Side-chain replacements in a minibinder against inosine-5'-monophosphate dehydrogenase

The chosen site on inosine-5'-monophosphate dehydrogenase is a largely helical surface where nonpolar side chains lie among glutamates and exposed backbone groups. A binder must cover the hydrophobic area while supplying partners for the polar groups that it shields from water.

Target sequence: MKAKDIMTCDVISVKKDTPIENIAKILIEKRISGVPVVDEENKVVGVVSETDIVKKEKNIKVPSFITILQGVVFLESIKNMEEDIKRVAAYKAEDIMSDDVLTVNEEDDLEYIANLMIEKSINRVPVVDDERKIKGIICRYDIIKSMFNR

Starting binder, 63 residues: SSLFYIALLYIRIPYRQMLEIISEKEAEKEYEEILKFAEENKNDFNAIGDKMVEVFNRVKKMQ

A model of the two together, with the target as the first chain:
Amino acid sequence: MKAKDIMTCDVISVKKDTPIENIAKILIEKRISGVPVVDEENKVVGVVSETDIVKKEKNIKVPSFITILQGVVFLESIKNMEEDIKRVAAYKAEDIMSDDVLTVNEEDDLEYIANLMIEKSINRVPVVDDERKIKGIICRYDIIKSMFNR
Amino acid sequence: SSLFYIALLYIRIPYRQMLEIISEKEAEKEYEEILKFAEENKNDFNAIGDKMVEVFNRVKKMQ
Repeated sequence: MKAKDIMTCDVISVKKDTPIENIAKILIEKRISGVPVVDEENKVVGVVSETDIVKKEKNIKVPSFITILQGVVFLESIKNMEEDIKRVAAYKAEDIMSDDVLTVNEEDDLEYIANLMIEKSINRVPVVDDERKIKGIICRYDIIKSMFNR
Repeated sequence: SSLFYIALLYIRIPYRQMLEIISEKEAEKEYEEILKFAEENKNDFNAIGDKMVEVFNRVKKMQ
């Protein structure tokens, strides 16, 4: 079984120049935590997550118990939330996206993809062709679902 | 307004953090309180922020 056999082909993606408020609408309405960013050639160039939008700091590394403490600090730091929202809304996808994006090829096998998602602790991975053009997305649910449908 | 969608992201992230501290039932109750307040105060983001801080401080005291 390969990526192309289990992936969702109707991929929700955004452009580099997509305003953050439009991305926020997508994340809320589609109930997803992140979207791939594509260029004019439909190549994956980044990912914007909900934490990218609200934290602006992409490289915070914390143990899980300190995550709770940082959550408290985060809430107290939003005391002036209106100014933070207006500042964030002035950005576009390319200003805040993560550009070190892990992708898989549509010909990659299911076992490789499953191991990769576990090793990298990722819940969603874009599927691309040999030109890095987006073809689909795989989430952990798609892998679990494929195991039950064998 | 589309700015309200950003506010909804600000609310959704702390909800996940509450699940690490209190039960899902309690976290859902606190989250629902914030969402209701936010819907009633869509144009006052600072009031929404103050409500979030109030709720999270209450949750922290439950430990």

All structures and outcomes described here come from computation, and none has been measured in an experiment. The starting binder meets the target through its first and third helices. Each candidate carries one replacement and is compared with the baseline, the best design up to that point.

1. If I6L is engineered into the binder, the target is predicted to find it a looser partner. Binder Ile6, in the first helix, packs against target Glu21, Ile85 and Ala89, and leucine keeps these contacts and adds Ala24. Further along the helix, however, binder Leu9 loses target Leu27, and binder Arg12 loses its hydrogen bonds to the backbone of target Leu27 and Ile32. The altered branching may shift the helix enough to cost more than it gains.

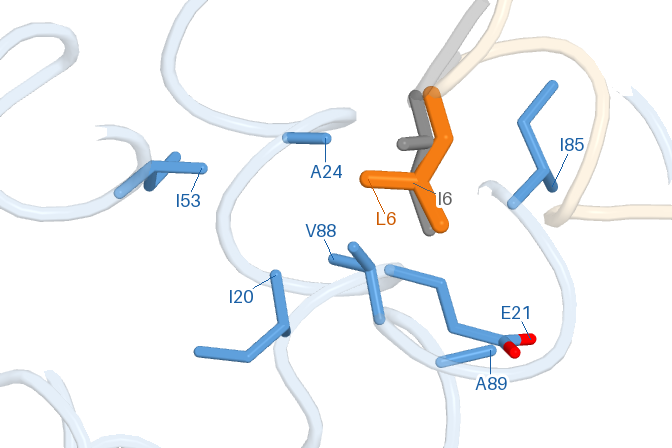
I6L is shown near target Glu21, Ala24, Ile85 and Ala89, with the old side chain in gray, the new one in orange and target residues in blue. Each close-up shows one of several predicted models, with close polar atoms joined by dashes; the description keeps to bonds found in a majority of the models.

2. I13R is likely, relative to the baseline, to be highly detrimental to binding. Binder Ile13, in the first helix, rests against target Glu50 and Val54, whereas the arginine candidate yields no reliable model of the complex. Although a nearby glutamate could pair with arginine, a long, charged side chain is probably a poor substitute for compact packing against Val54.

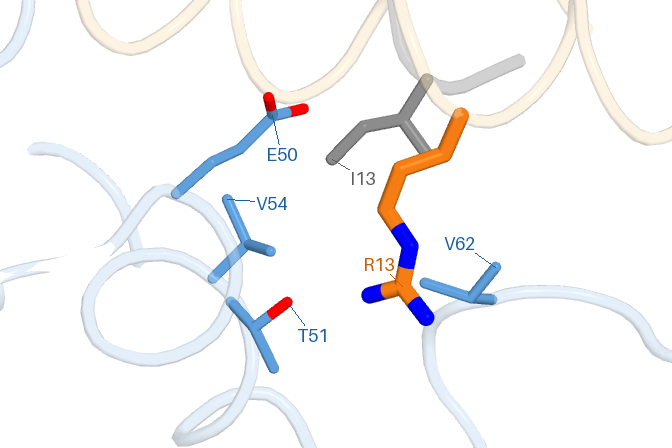
I13R is shown with target Glu50, Thr51, Val54 and Val62.

3. Predicted binding of the target deteriorates after N46R. Binder Asn46, in the third helix, hydrogen-bonds to the backbone of target Met81 and Glu82. Arginine gives up both bonds and only grazes Glu82, and a new contact between binder Phe56 and target Ile78 does not compensate. The short amide appears to reach backbone groups that the longer side chain overshoots.

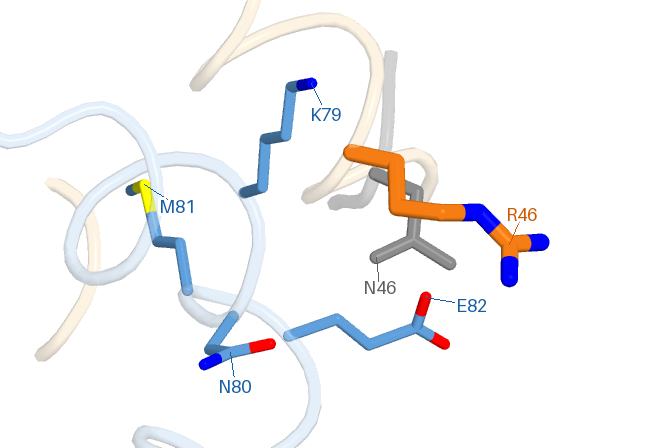
N46R is shown beside target Lys79, Asn80, Met81 and Glu82.

4. As a variant of the baseline, G49L is expected to be a much weaker binder. Binder Gly49, in the third helix, makes only marginal contact with target Ile78 and Met81, and with leucine the binder cannot be placed with confidence. Those nonpolar neighbors would seem to suit leucine, so the contacts do not explain the result. Its branched shape may fit this spot poorly.

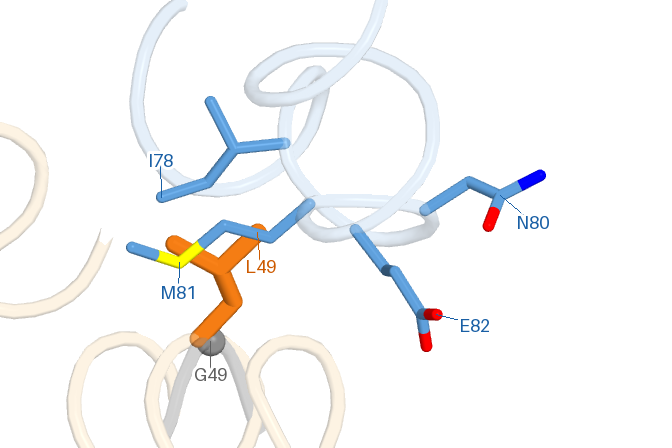
G49L is overlaid on the earlier design's pose, next to target Ile78, Asn80, Met81 and Glu82.

5. Introducing R12H sharply decreases the predicted affinity. Binder Arg12, in the first helix, forms a salt bridge with target Glu50 and hydrogen-bonds to the backbone of target Leu27 and Ile32. The histidine candidate has no dependable bound arrangement. Histidine is shorter and mostly uncharged at neutral pH, so it probably cannot link these groups as arginine does.

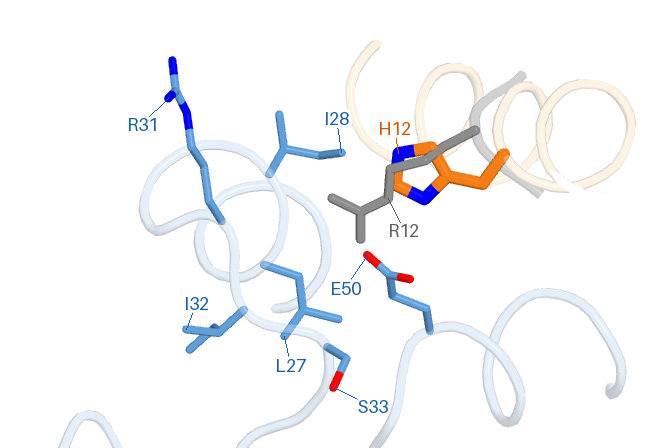
R12H is shown with target Leu27, Ile32, Glu50 and neighboring residues.

6. With R12W built into the binder, the target is predicted to find it a far looser partner. Again, no credible complex emerges. Tryptophan offers bulk and one hydrogen-bond donor, but its rigid, neutral ring system is unlikely to satisfy both the backbone of target Leu27 and Ile32 and the charge of Glu50.

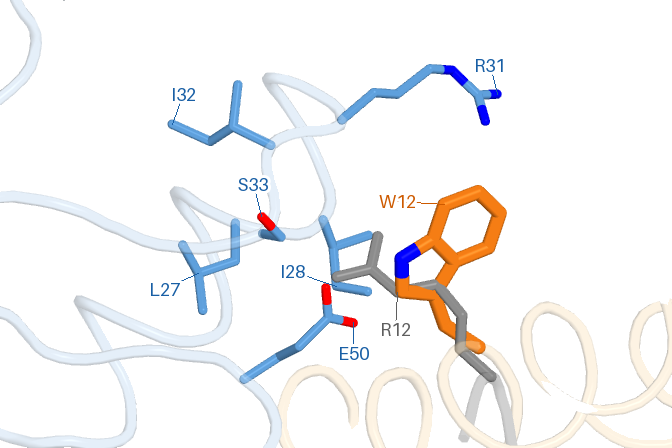
R12W is shown among target residues including Leu27, Ile32 and Glu50.

7. R12Y is likely to be severely detrimental to binding. Tyrosine has reach and a hydroxyl group, yet this candidate also lacks a trustworthy binding geometry. The shared result for the ring-bearing replacements suggests that binder position 12 depends on the positive charge and multiple donors of arginine. Arg12 stays in the baseline.

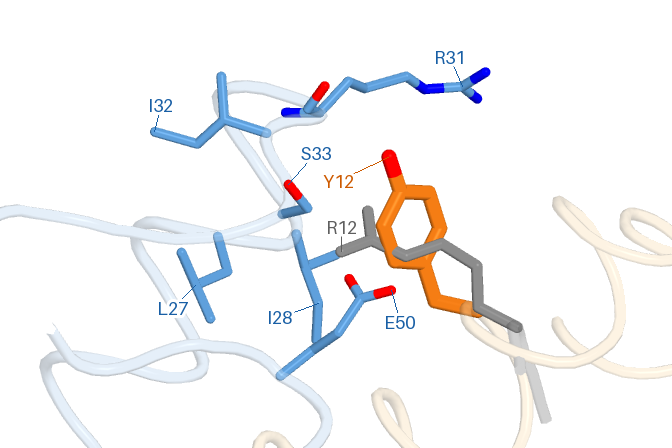
R12Y is shown alongside target Leu27, Ile28, Arg31, Ile32, Ser33 and Glu50.

8. Modelled binding improves after P14L. Binder Pro14, within the first helix, has no consistent contact with the target, while leucine packs against target Phe74. Binder Tyr10 loses its contact with target Ile85 in the process. The gain plausibly comes from covering an aromatic side chain, and perhaps from restoring the helical backbone hydrogen bond that proline cannot donate. P14L joins the baseline.

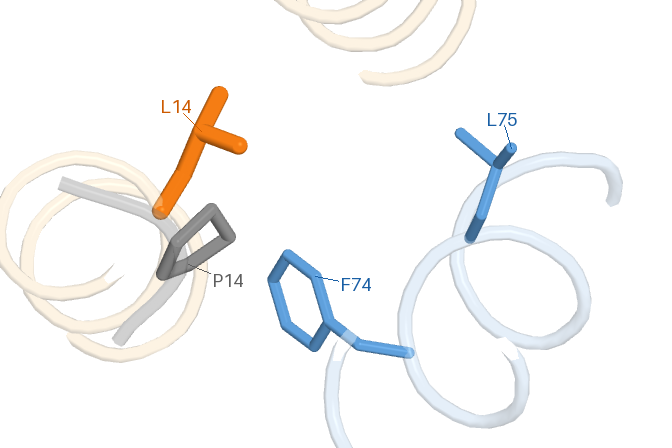
P14L is shown with target Phe74 and Leu75.

9. As a variant of the new baseline, Y5R is predicted to be a weaker binder. Binder Tyr5, in the first helix, lies across target Ala24, Lys25, Ile28 and Glu29 and hydrogen-bonds to Glu29. Arginine forms a salt bridge with Glu29 and still touches Lys25, but leaves Ala24 and Ile28. Binder Tyr10 meanwhile regains target Ile85 and hydrogen-bonds to Asp84. These additions apparently do not repay the lost ring packing.

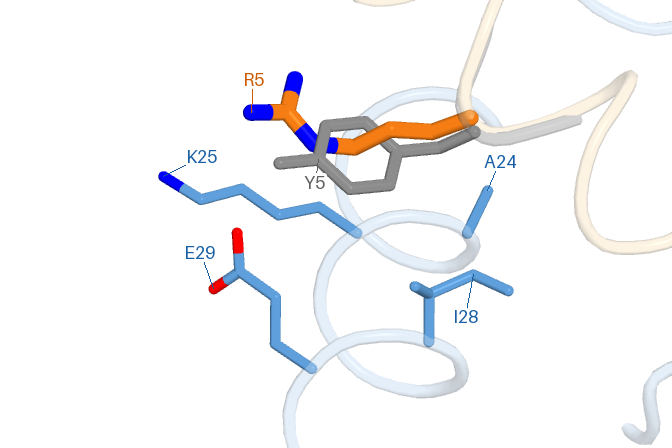
Y5R is shown against target Ala24, Lys25, Ile28 and Glu29.

10. Introducing E20D leaves the computed affinity essentially unchanged. Binder Glu20, in the first helix, touches target Thr67, and the shorter aspartate keeps the charge but makes no persistent contact. This contact therefore seems to contribute little. The baseline retains Glu20.

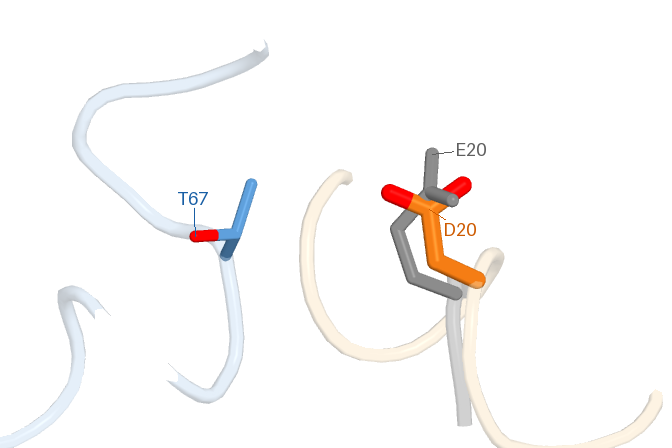
E20D is shown near target Thr67.

11. If L9K is engineered into the binder, the target is expected to find it a much looser partner. Binder Leu9, in the first helix, sits in a hydrophobic patch formed by target Ala24, Leu27, Ile28 and Ile53. With lysine, no convincing complex is obtained. The likely cause is the cost of stripping water from a charged amine in these nonpolar surroundings.

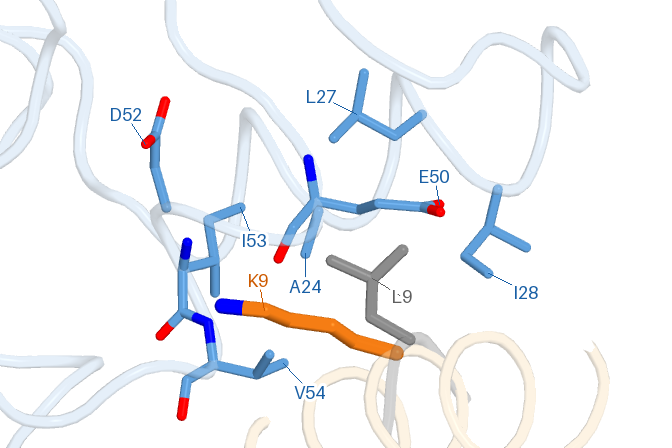
L9K is overlaid on the earlier design's pose, with target Ala24, Leu27, Ile28, Ile53 and nearby residues.

12. Q17E is likely, relative to the baseline, to be beneficial for binding. Binder Gln17, in the first helix, only brushes target Gln70, Gly71 and Phe74, and glutamate has no stable target contact at all. The contacts thus offer no explanation, although the added charge might act on the binder's own helix or over a longer range. Q17E is carried forward with P14L.

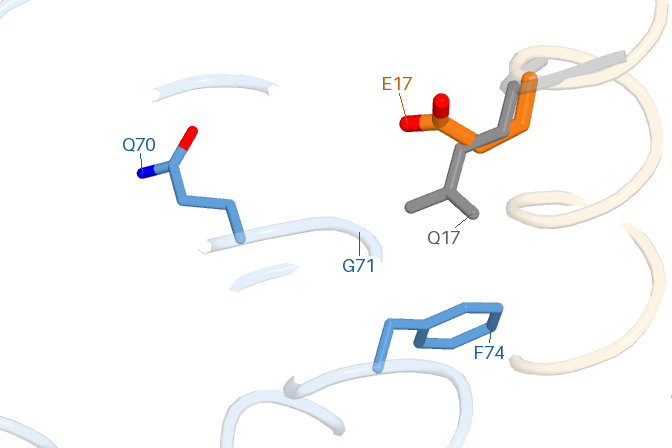
Q17E is shown with target Gln70, Gly71 and Phe74.

13. Predicted binding deteriorates after F45R. Binder Phe45, in the third helix, packs against target Met81, Glu82 and Ile85. Arginine keeps the latter two and forms a salt bridge with Glu82, but loses Met81, while binder Tyr10 gains a hydrogen bond to target Asp84. As at position 5, an aromatic ring on nonpolar surface seems worth more than the new ion pair.

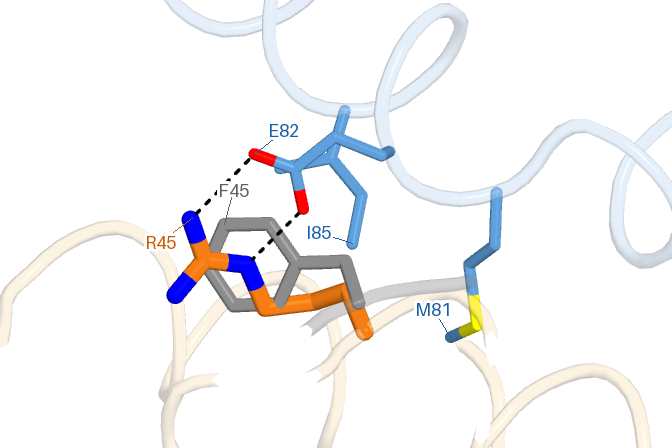
F45R is shown beside target Met81, Glu82 and Ile85.

14. As a variant of the baseline, R16Y is expected to be a weaker binder. Binder Arg16, one helical turn from Arg12, also forms a salt bridge with target Glu50. Tyrosine packs against that glutamate and hydrogen-bonds to it, so contact survives but charge pairing does not. Glu50 appears to prefer a positive partner here.

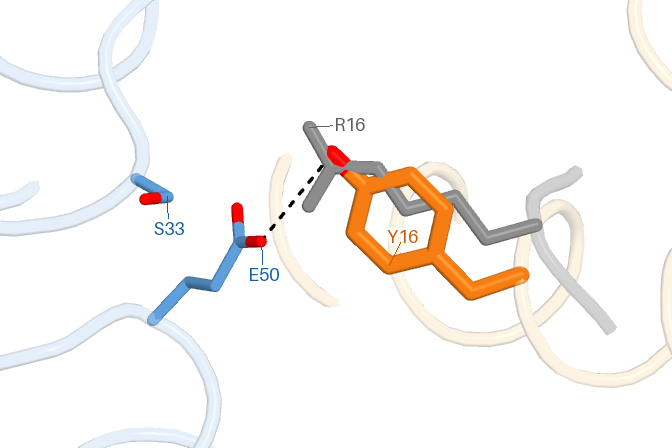
R16Y is shown with target Ser33 and Glu50.

15. Introducing Y5I greatly decreases the predicted affinity. Isoleucine preserves the packing of binder Tyr5 against target Ala24, Lys25 and Ile28, but loses all contact with Glu29, including the hydrogen bond. New contacts from binder Leu9 to target Glu50 and from binder Tyr10 to target Asp84 do not offset this. Taken with Y5R, the result suggests that the position needs both a broad packing face and a polar tip, which tyrosine combines.

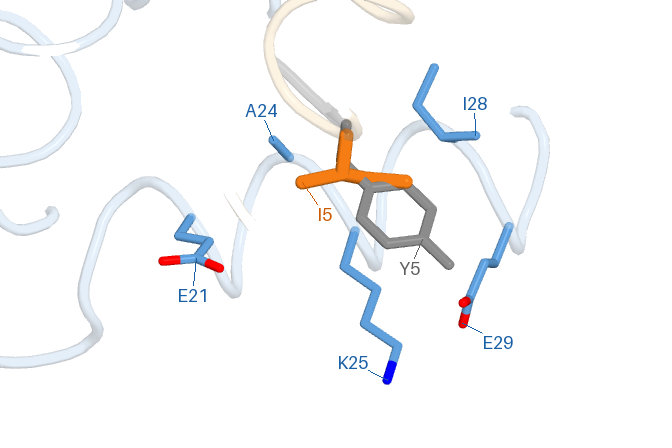
Y5I is shown with target Glu21, Ala24, Lys25, Ile28 and Glu29.

16. With G49R built into the binder, the target is predicted to find it a tighter partner. Where binder Gly49 scarcely reaches target Ile78 and Met81, arginine packs against both and hydrogen-bonds to the backbone of Leu75 and Ile78. Binder Leu14 gains target Leu75, and binder Glu17 gains target Gln70 and Gly71. In exchange, binder Ile48 loses target Met81, and binder Met52 and Val53 lose target Ile78. Since leucine fares so differently here, the benefit probably rests on a slender, flexible chain that delivers donors to the backbone, not on bulk alone. G49R enters the baseline.

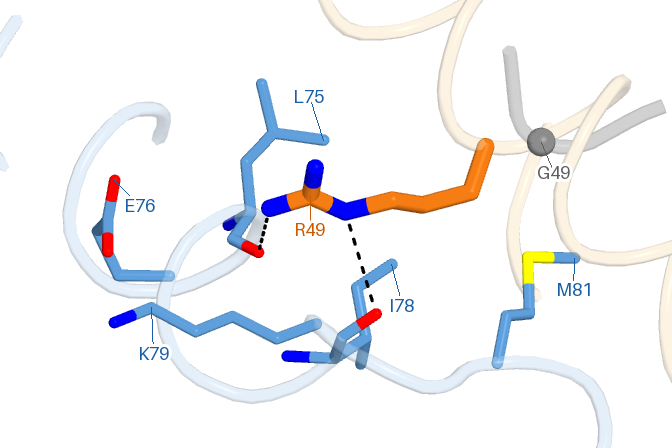
G49R is shown among target Leu75, Glu76, Ile78, Lys79 and Met81.

17. V53F is likely to be neutral for binding. Binder Val53, in the third helix, packs against target Leu75, and phenylalanine does the same without reaching another residue. Binder Arg49 also loses its hydrogen bond to the Leu75 backbone, which may cancel any benefit from the larger ring. The baseline keeps Val53.

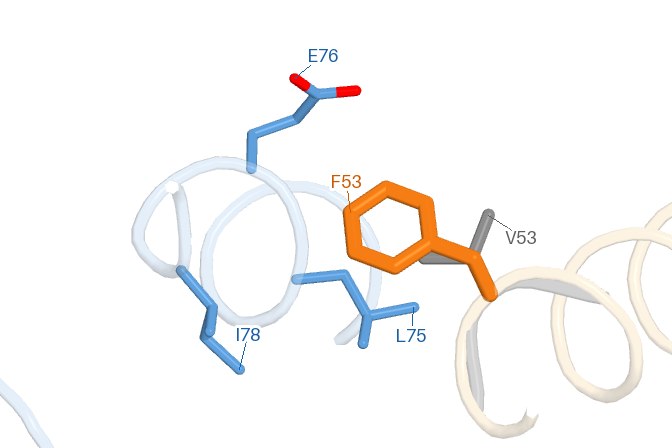
V53F is shown with target Leu75, Glu76 and Ile78.

The best design overall is P14L+Q17E+G49R. It is predicted to bind far better than the starting design, and its interface is modelled with confidence.

Final binder: SSLFYIALLYIRILYREMLEIISEKEAEKEYEEILKFAEENKNDFNAIRDKMVEVFNRVKKMQ

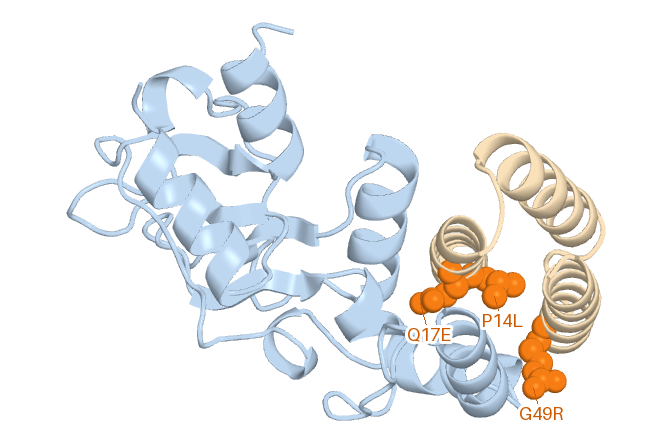
The final complex is shown with the target in pale blue, the binder in pale orange and the side chains that differ from the start as orange spheres.

For this target, the predictions favor a nonpolar face on the first helix. Binder Leu9 fills the patch around target Leu27 and Ile53, Ile13 covers target Val54, and Leu14, in place of proline, covers target Phe74 and Leu75. Isoleucine is preferred to leucine at position 6. Aromatic residues suit two other positions: binder Tyr5 covers target Ile28 while bonding to Glu29, and binder Phe45 covers target Met81 and Ile85.

The favored polar residues mostly have specific partners. Binder Arg12 and Arg16 pair with target Glu50, and binder Arg12, Asn46 and Arg49 hydrogen-bond to the target backbone. Glutamate is preferred to glutamine at position 17 for reasons that remain unclear, while positions 20 and 53 tolerate the replacements tried.

The predictions argue against positive charges at binder positions 9 and 13, rings in place of Arg12 or Arg16, isoleucine at position 5 and leucine at position 49. They also disfavor exchanging Tyr5, Phe45 or Asn46 for arginine, even with a target glutamate close by. Added charge is best supported where it preserves nonpolar packing and also satisfies the target's backbone, as binder Arg49 does.